The starting design was a 67-residue minibinder that laid its first helix, and the loop leading into it, against a SPOR domain-containing protein from Propionibacteriales.

Target sequence, possibly one domain of the protein: MYDGAVILESLRVGTELGEIPLVVRKLSRYAMSTASADQPKVWSVLEFGVDDSRAEDLAKTLSEALDAPGWYADFHNDDEIFVVFPGRVFRYARGDSGARAEAQEFGRTLKIPEPQLDWTF

Starting binder: GEIDITAPAFDPDDPIVAVNLSRRIIDALRRRGVTEIAPVRVYSEASGRYYYYEYDPETRELRRREQ

Here is the predicted structure of the unmutated complex.
């Protein structure tokens, strides 16, 4: 089983994730006291599990659902990690520092702040 | 057994940063086979501050606490 996280507000309005079963591990809500009028004032983080057999389908679905440009989601098991940006999926072995660096560089092109590019190794 | 972690860019007020660090710590402790409740101390180089947590292996949660 892969374990991951996604910010619900990062998904385009109208997104439905009902076809792929997800295990809800934790739901958290964060107040964004510095949010502008155009930004969500609350971020809802879903920490989830997904079956190994559905992980690749989930990565594709998320790559199509993420609202561009500055969002991403990630999920991993003991062997592999998926890092998903709008329109782009990175899939690589855990501990592959070269592949991690490539995904981080892609995130920088989307202007994601460096501290946020620190997902699980 | 106290667990010490240095997190160069940790900011507890950024939800992405906070959740990422929490998930990394939980994954590392799970893979190391920690089976007992354990105190965790995080040092942020960016803030120069210590943050204190407790790891619960049964719930796989990292809860913030006061020192």
């Amino acid at each position: 089983m892969y374990d991951g996280a996604v910010i619900l507000e990062s998904l385009r309005v109208g997104t439905e994730l009902g076809e792929i079963p997800l295990v809800v591990r934790k739901l958290s809500r964060y107040a964004m006291s510095t949010a502008s009028a155009d930004q969500p004032k609350v971020w809802s983080v879903l920490e989830f599990g997904v079956d190994d057999s559905r992980a690749e389908d989930l990565a594709k679905t998320l790559s199509e659902a993420l609202d561009a440009p500055g969002w991403y989601a990630d999920f991993h098991n003991d062997d592999e990690i998926f890092v998903v940006f709008p329109g782009r999926v990175f899939r690589y072995a855990r501990g592959d520092s070269g592949a991690r660096a490539e995904a981080q560089e892609f995130g920088r092109t989307l202007k994601i702040p460096e501290p946020q590019l620190d997902w699980t190794f | 057994g106290e667990i010490d972690i240095t997190a160069p860019a940790f900011d507890p007020d950024d939800p992405i940063v906070a959740v990422n660090l929490s998930r990394r710590i939980i994954d590392a402790l799970r893979r190391r086979g920690v089976t007992e409740i354990a105190p965790v101390r995080v040092y942020s180089e960016a803030s120069g501050r210590y943050y204190y947590y407790e790891y619960d292996p049964e719930t796989r949660e990292l809860r913030r606490r006061e020192q």

In the binder's loop, A9 rested on target P115 and D14 hydrogen-bonded to target Q116. The helix began with nonpolar P15, I16, V17 and V19, which covered a target surface including I7, Y30, W43, V45, Y72 and P115. Farther along, the interface turned polar. Binder N20 hydrogen-bonded to the target, while R23, R24, D27 and R30 formed salt bridges with target D74, D118, R94 and D78, respectively.

However plausible, all structures and binding effects described here were computed rather than measured. Each design was made from and compared with the baseline, the best binder up to that point, which at first was the starting design.

The first design combined the helix substitutions N20T and R24H. N20 had hydrogen-bonded to target Y72 and the backbone of Q116, while R24 had paired with target D118 and lain along W119, T120 and F121. Predicted binding was greatly reduced, and no reliable bound structure emerged. The shorter side chains may have failed to reach these partners, though their effects could not be separated.

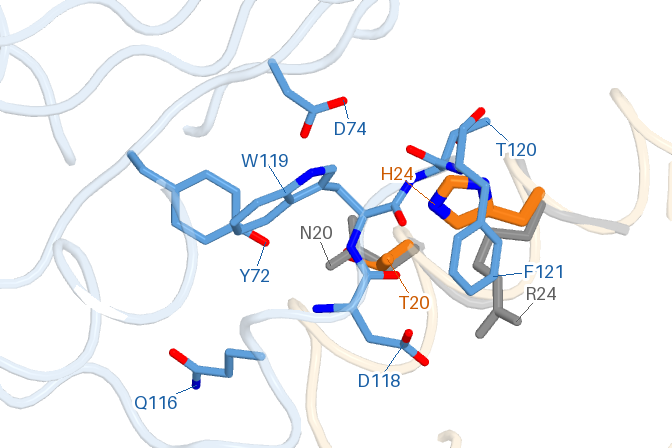
N20T and R24H overlaid on the baseline pose, with old side chains gray, new ones orange and target residues, including Y72, Q116 and D118, blue. The close-ups each come from a single predicted structure, whose polar contacts are dashed; some don't hold up in repeat predictions, and the text doesn't count them.

N20R, on its own, replaced the amide that had bonded to target Y72 and Q116 and touched D118 and W119. Predicted binding was essentially unchanged, so the baseline stayed. R20 hydrogen-bonded to both the side chain and backbone of target Y72. Elsewhere, binder D27 gained a hydrogen bond to target H76, while binder D14 lost its bond to Q116. A long polar side chain appeared acceptable here, with gains and losses roughly cancelling.

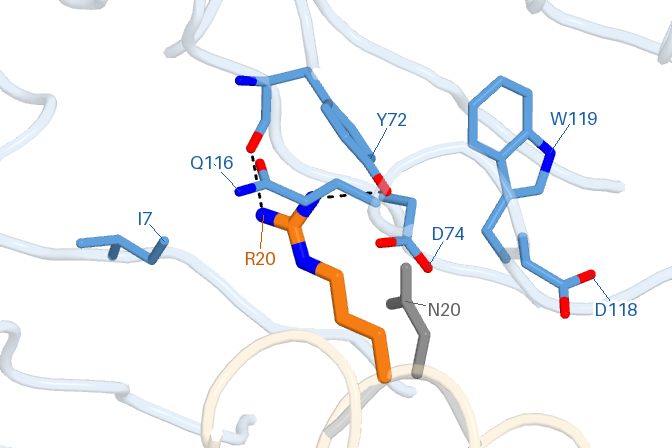
N20R beside target Y72, D74, Q116 and W119.

D14Q and I16L altered the junction of loop and helix. D14 had bonded to target Q116, and I16 had sat among target I7, W43, Y72 and Q116. This design was expected to be a weaker binder, and its placement was uncertain. Loss of the aspartate's charge or a shift in branching from isoleucine to leucine could have disturbed the fit.

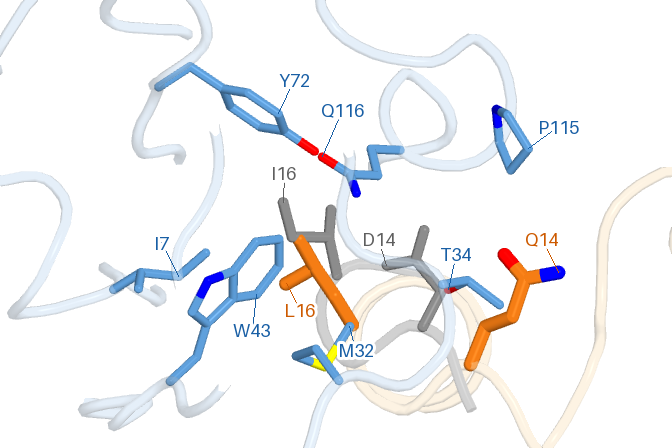
D14Q and I16L with target I7, W43, Y72 and Q116.

The next design paired R24H with D27E, at helix positions that had formed salt bridges with target D118 and R94, respectively. The combination was computed to be strongly unfavorable and gave no dependable contacts. Histidine is mostly uncharged at neutral pH and probably stood in poorly for arginine, although the longer acid at 27 may also have mattered.

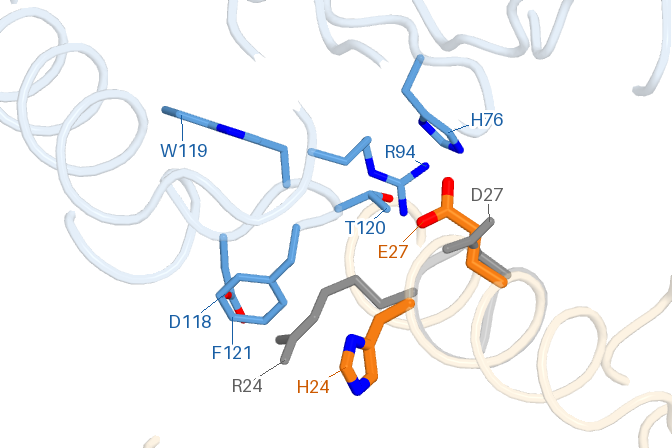
R24H and D27E on the baseline pose, near target R94, D118 and T120.

R24I and R30E replaced the arginines that had paired with target D118 and D78. Predicted binding was reduced, with no well-defined complex. Isoleucine cannot form a salt bridge, and glutamate would face an acid with a like charge, so poorer charge matching was a reasonable explanation.

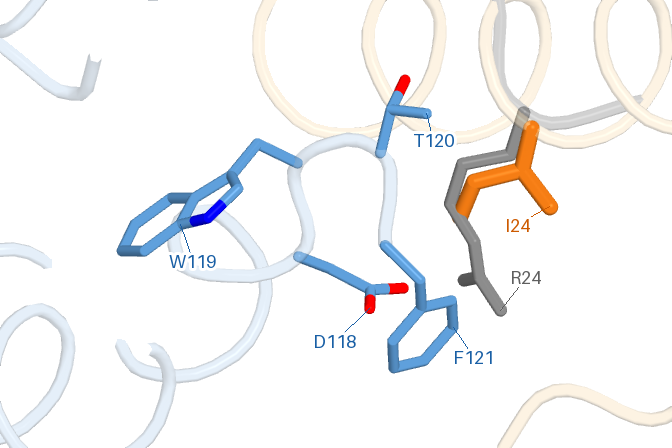
R24I on the baseline pose, alongside target D118 through F121.

R24L changed only the arginine that had bridged to target D118 and lain against the adjoining loop. The result was expected to bind more weakly, and it could not be placed with confidence. Leucine offered nonpolar bulk without arginine's charge or reach. Taken with the histidine and isoleucine designs, this suggested that position 24 benefited from a long, positive side chain.

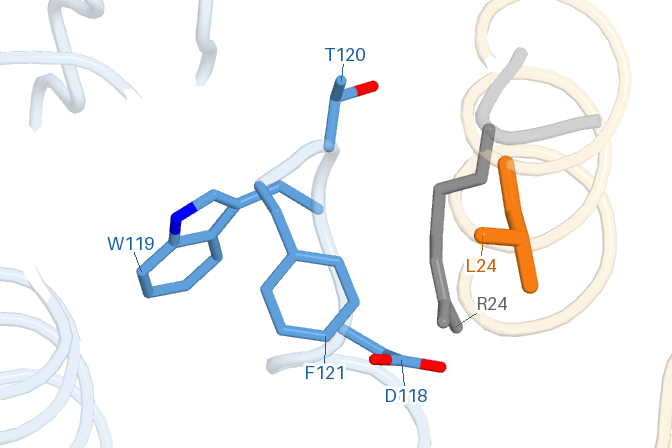
R24L superimposed on the baseline pose, with target D118, W119, T120 and F121.

Another design carried F10L in the loop and R23W in the helix. F10 had made no consistent target contact, whereas R23 had lain over target G4 and A5 and paired with D74. Predicted binding was sharply reduced, leaving the pose unresolved. A rigid, neutral ring probably suited the acidic site poorly, but F10L might also have disturbed the binder's own loop.

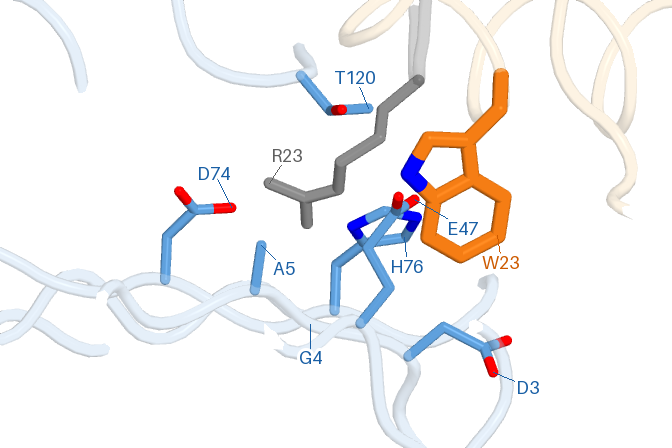
R23W on the baseline pose, near target D3, G4, A5 and D74.

R23I and D27N neutralized the binder's partners for target D74 and R94. A much weaker binder was predicted, with no trustworthy pose. Neither replacement could preserve its salt bridge, which may explain the outcome without showing which loss mattered more.

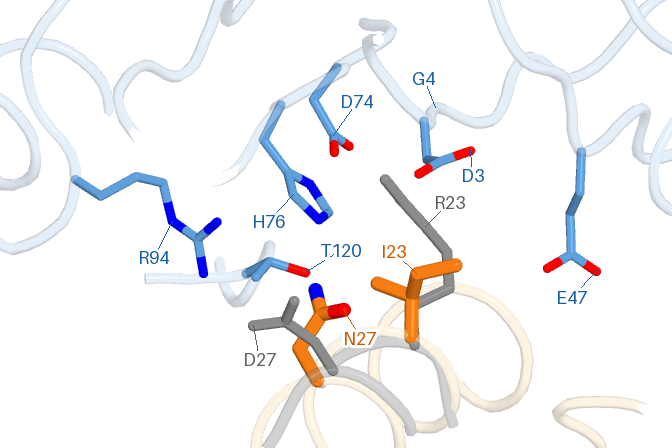
R23I and D27N overlaid on the baseline pose, with target D74, H76 and R94.

D14G and R30Y lay at opposite ends of the interface, where D14 had bonded to target Q116 and R30 had paired with target D78. Together they were computed to be highly unfavorable, and the binding geometry was uncertain. Glycine removes the side chain and may have loosened the loop, while tyrosine lacks arginine's charge.

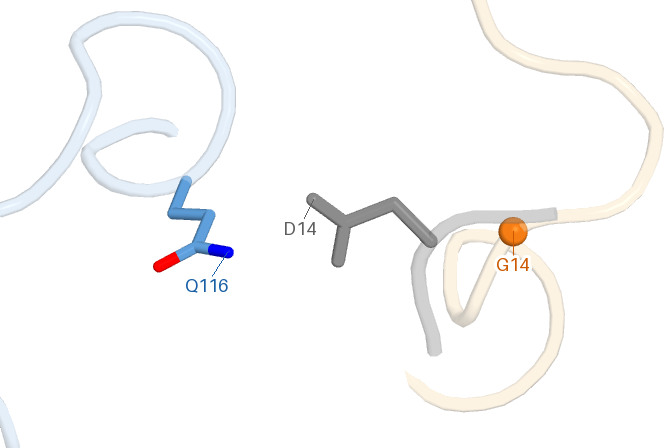
D14G on the baseline pose, beside target Q116.

V17N and R23N put asparagines into the helix. V17 had rested against target P115 and Q116, and R23 had reached target D74. Predicted binding was greatly reduced, and no new contacts could be assigned. Asparagine is short, neutral and a relatively poor helix former, so lost packing, lost charge or a less stable helix could each have contributed.

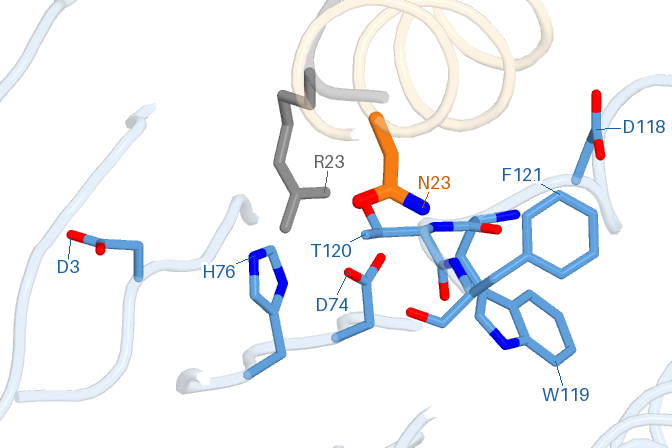
R23N on the baseline pose, with target D3, D74, H76 and D118.

V19A trimmed a helix residue that had nestled against target Y30, V45 and E47. This design was expected to be a far weaker binder and had no reliable pose. Because the substitution stood alone, it pointed directly to V19. Alanine generally favors helices, so the likelier cost was the loss of valine's methyl groups against the target's strands.

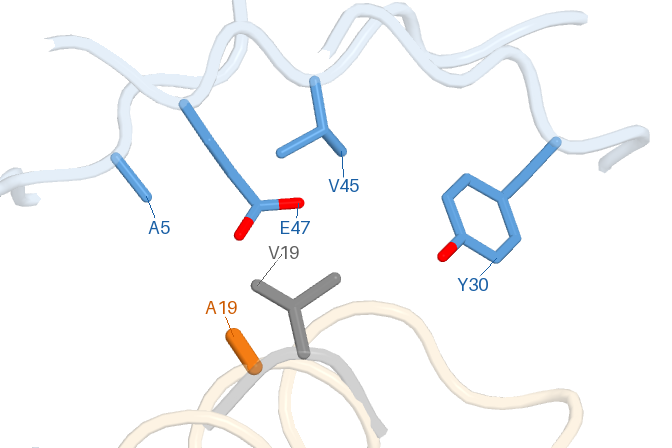
V19A superimposed on the baseline pose, facing target A5, Y30, V45 and E47.

P15W and V17M enlarged residues at the start of the helix. P15 had touched target Y30, M32 and W43, and V17 had touched target P115 and Q116. The pair was computed to be very unfavorable, without a clear bound arrangement. The larger groups may have crowded the interface, or the helix may have needed proline to shape its first turn.

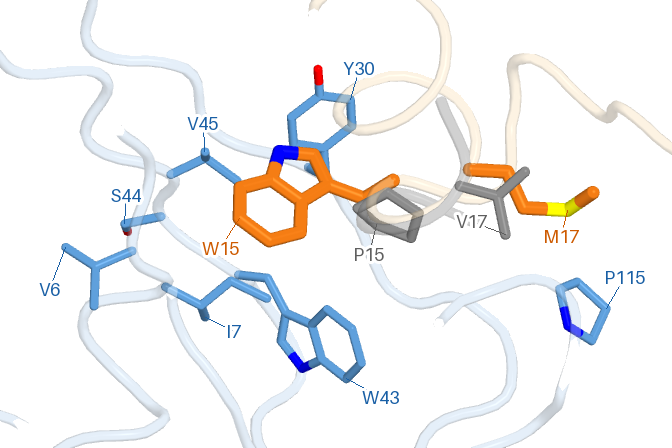
P15W and V17M on the baseline pose, near target Y30, W43 and P115.

N20F came with D27E. N20 had hydrogen-bonded to target Y72 and Q116, while D27 had paired with target R94 and touched T120. Predicted binding was reduced, and the starting design remained the baseline. The new pose was too uncertain to interpret, but a phenyl ring cannot supply the amide's hydrogen bonds. That was one possible cost, and the longer acid at 27 was another.

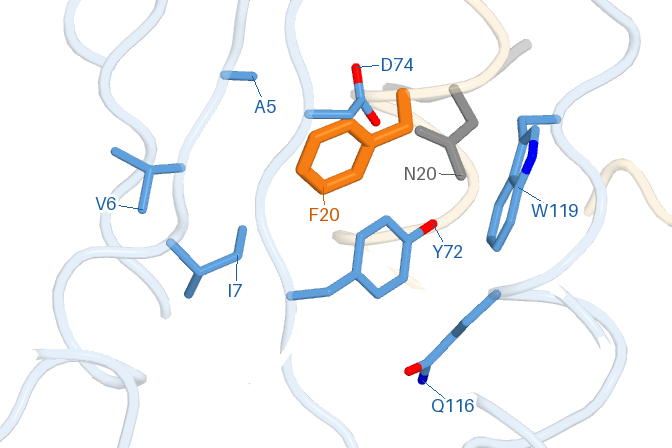
N20F among target Y72, D74, Q116 and W119.

I16W and N20Q changed neighboring turns of the helix. I16 had contacted target I7, W43, Y72 and Q116, and N20 had bonded to the latter two. Predicted binding was improved, and this design became the baseline. W16 kept the isoleucine's partners, extended to target A5, V6 and V45, and hydrogen-bonded to Y72. Q20 bonded to target Y72 and D74 and touched W119, giving up the bond to Q116. The indole probably filled a largely nonpolar site more completely while the longer amide reached a new partner, but neither substitution was tested alone.

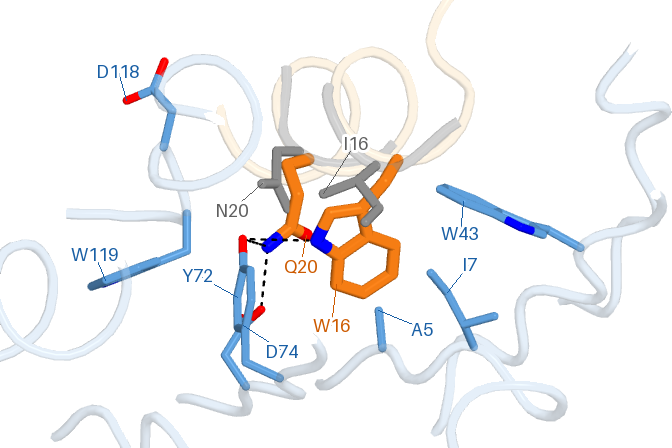
I16W and N20Q with target A5, I7, W43, Y72 and D74.

On this baseline, R23Y replaced an arginine that had paired with target D74, lain over G4 and A5, and hydrogen-bonded to the backbone of D3. The substitution was computed to be strongly unfavorable, and no convincing complex formed. It isolated what the tryptophan, isoleucine and asparagine designs had only suggested: this acidic part of the target appeared to need arginine's charge and flexible reach.

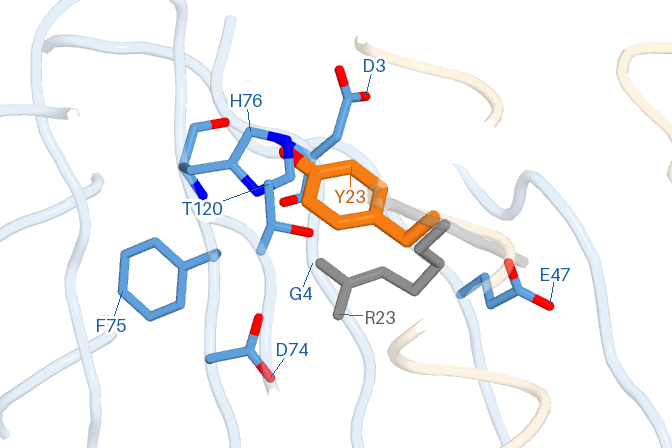
R23Y on the baseline pose, near target D3, G4, E47 and D74.

I26L exchanged isomers at a helix position that had made no persistent contact with the target. The design was expected to be a much stronger binder, and L26 joined W16 and Q20 in the baseline. L26 made no lasting contact either. Elsewhere, binder A9, D11 and D14 gained packing against target E114, P115 and Q116, respectively, while binder R30 lost its bridge to target D78. Direct contacts did not explain the gain. Leucine's greater preference for helices, or altered packing within the binder, may have seated the interface better.

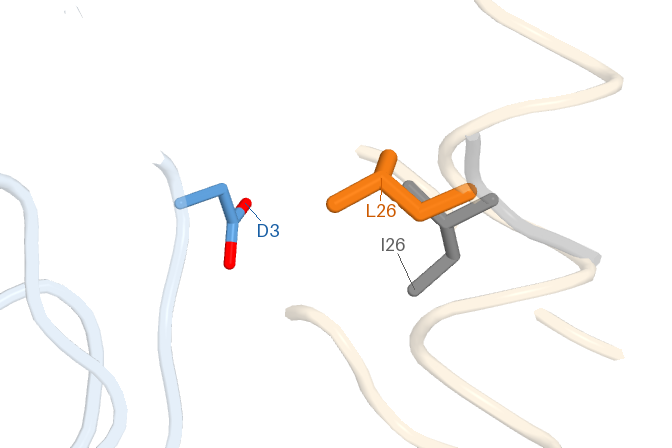
I26L shown with target D3.

Q20Y in the helix was combined with T59Q in a later loop. Q20 had hydrogen-bonded to target Y72 and D74, while T59 had only grazed target K26. Predicted binding was greatly reduced. Y20 made just glancing contact with target Y72 and D74, Q59 had no regular partner, and binder D11 and D14 lost their packing on target P115 and Q116. As with phenylalanine earlier, a rigid ring seemed ill suited to position 20, although T59Q could have shared the responsibility.

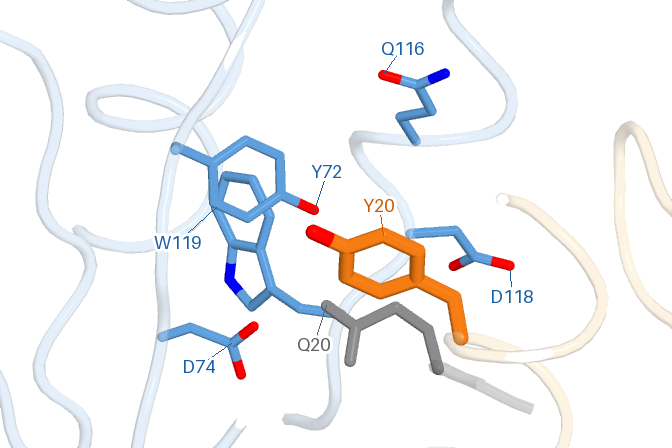
Q20Y beside target Y72, D74, Q116 and W119.

A9L enlarged the loop residue that had rested on target E114 and P115. It was computed to be unfavorable and was not kept. L9 touched the same partners, while binder D11 lost contact with target P115. The extra bulk may have nudged the loop away without finding anything new to cover.

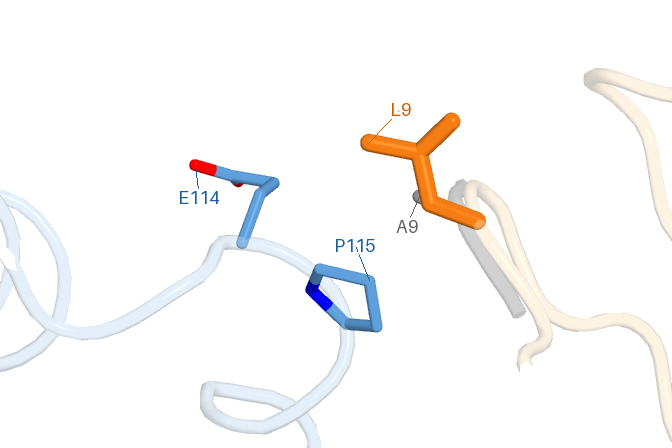
A9L against target E114 and P115.

D14N and I25V were conservative substitutions in the loop and helix. D14 had touched and hydrogen-bonded to target Q116, whereas I25 had no stable target contact. A much weaker binder was predicted, with no dependable pose, and the baseline held. Neutralizing D14 might have unsettled the start of the helix, where negative charge is often stabilizing, or the smaller valine might have loosened the binder's own packing.

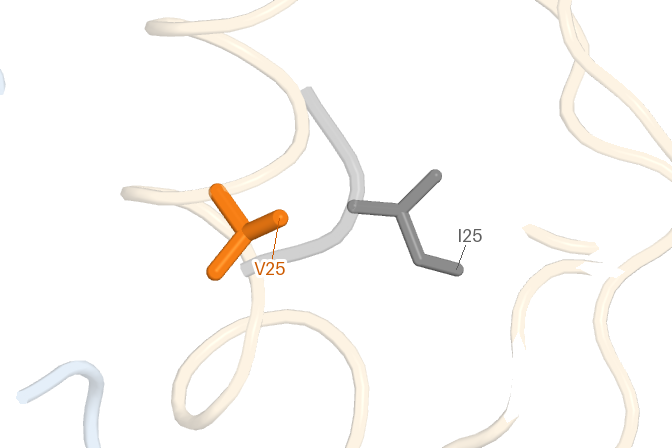
I25V on the baseline pose, with no target residue near enough to be drawn.

The best design overall carried I16W, N20Q and I26L. It had a confidently modelled interface and was expected to be a far stronger binder than the starting design.

Final binder: GEIDITAPAFDPDDPWVAVQLSRRILDALRRRGVTEIAPVRVYSEASGRYYYYEYDPETRELRRREQ

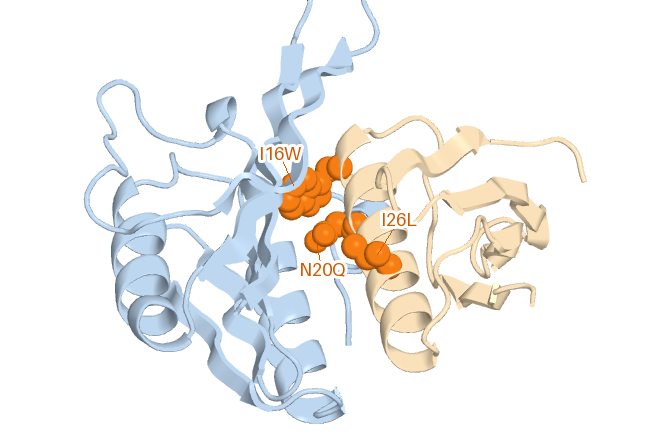
The whole final complex, with the target pale blue, the binder pale orange and the side chains from I16W, N20Q and I26L as orange spheres.

Against this target, the predictions favored a helix with close nonpolar packing at its start and matched charges farther along. Binder W16 supplied a large aromatic group among target I7, W43, V45 and Y72, accompanied by a flexible hydrogen-bonding side chain, Q20, directed at target Y72 and D74. Position 19 needed more nonpolar bulk than alanine offered. Arginine was preferred at 23, facing target D3 and D74, and at 24, facing target D118. Leucine was favored over isoleucine at 26, apparently through an indirect effect.

Around this center, the best model kept binder A9 small and retained D14, P15, V17 and D27, though those four were changed only in paired substitutions. Binder R30 bridged to target D3, and the untested binder R60 to target D3 and E47. The predictions argued against neutral replacements at 23 or 24, shrinking 19 and adding bulk at 9, and, less conclusively, against aromatic rings at 20 or removing the acid at 14.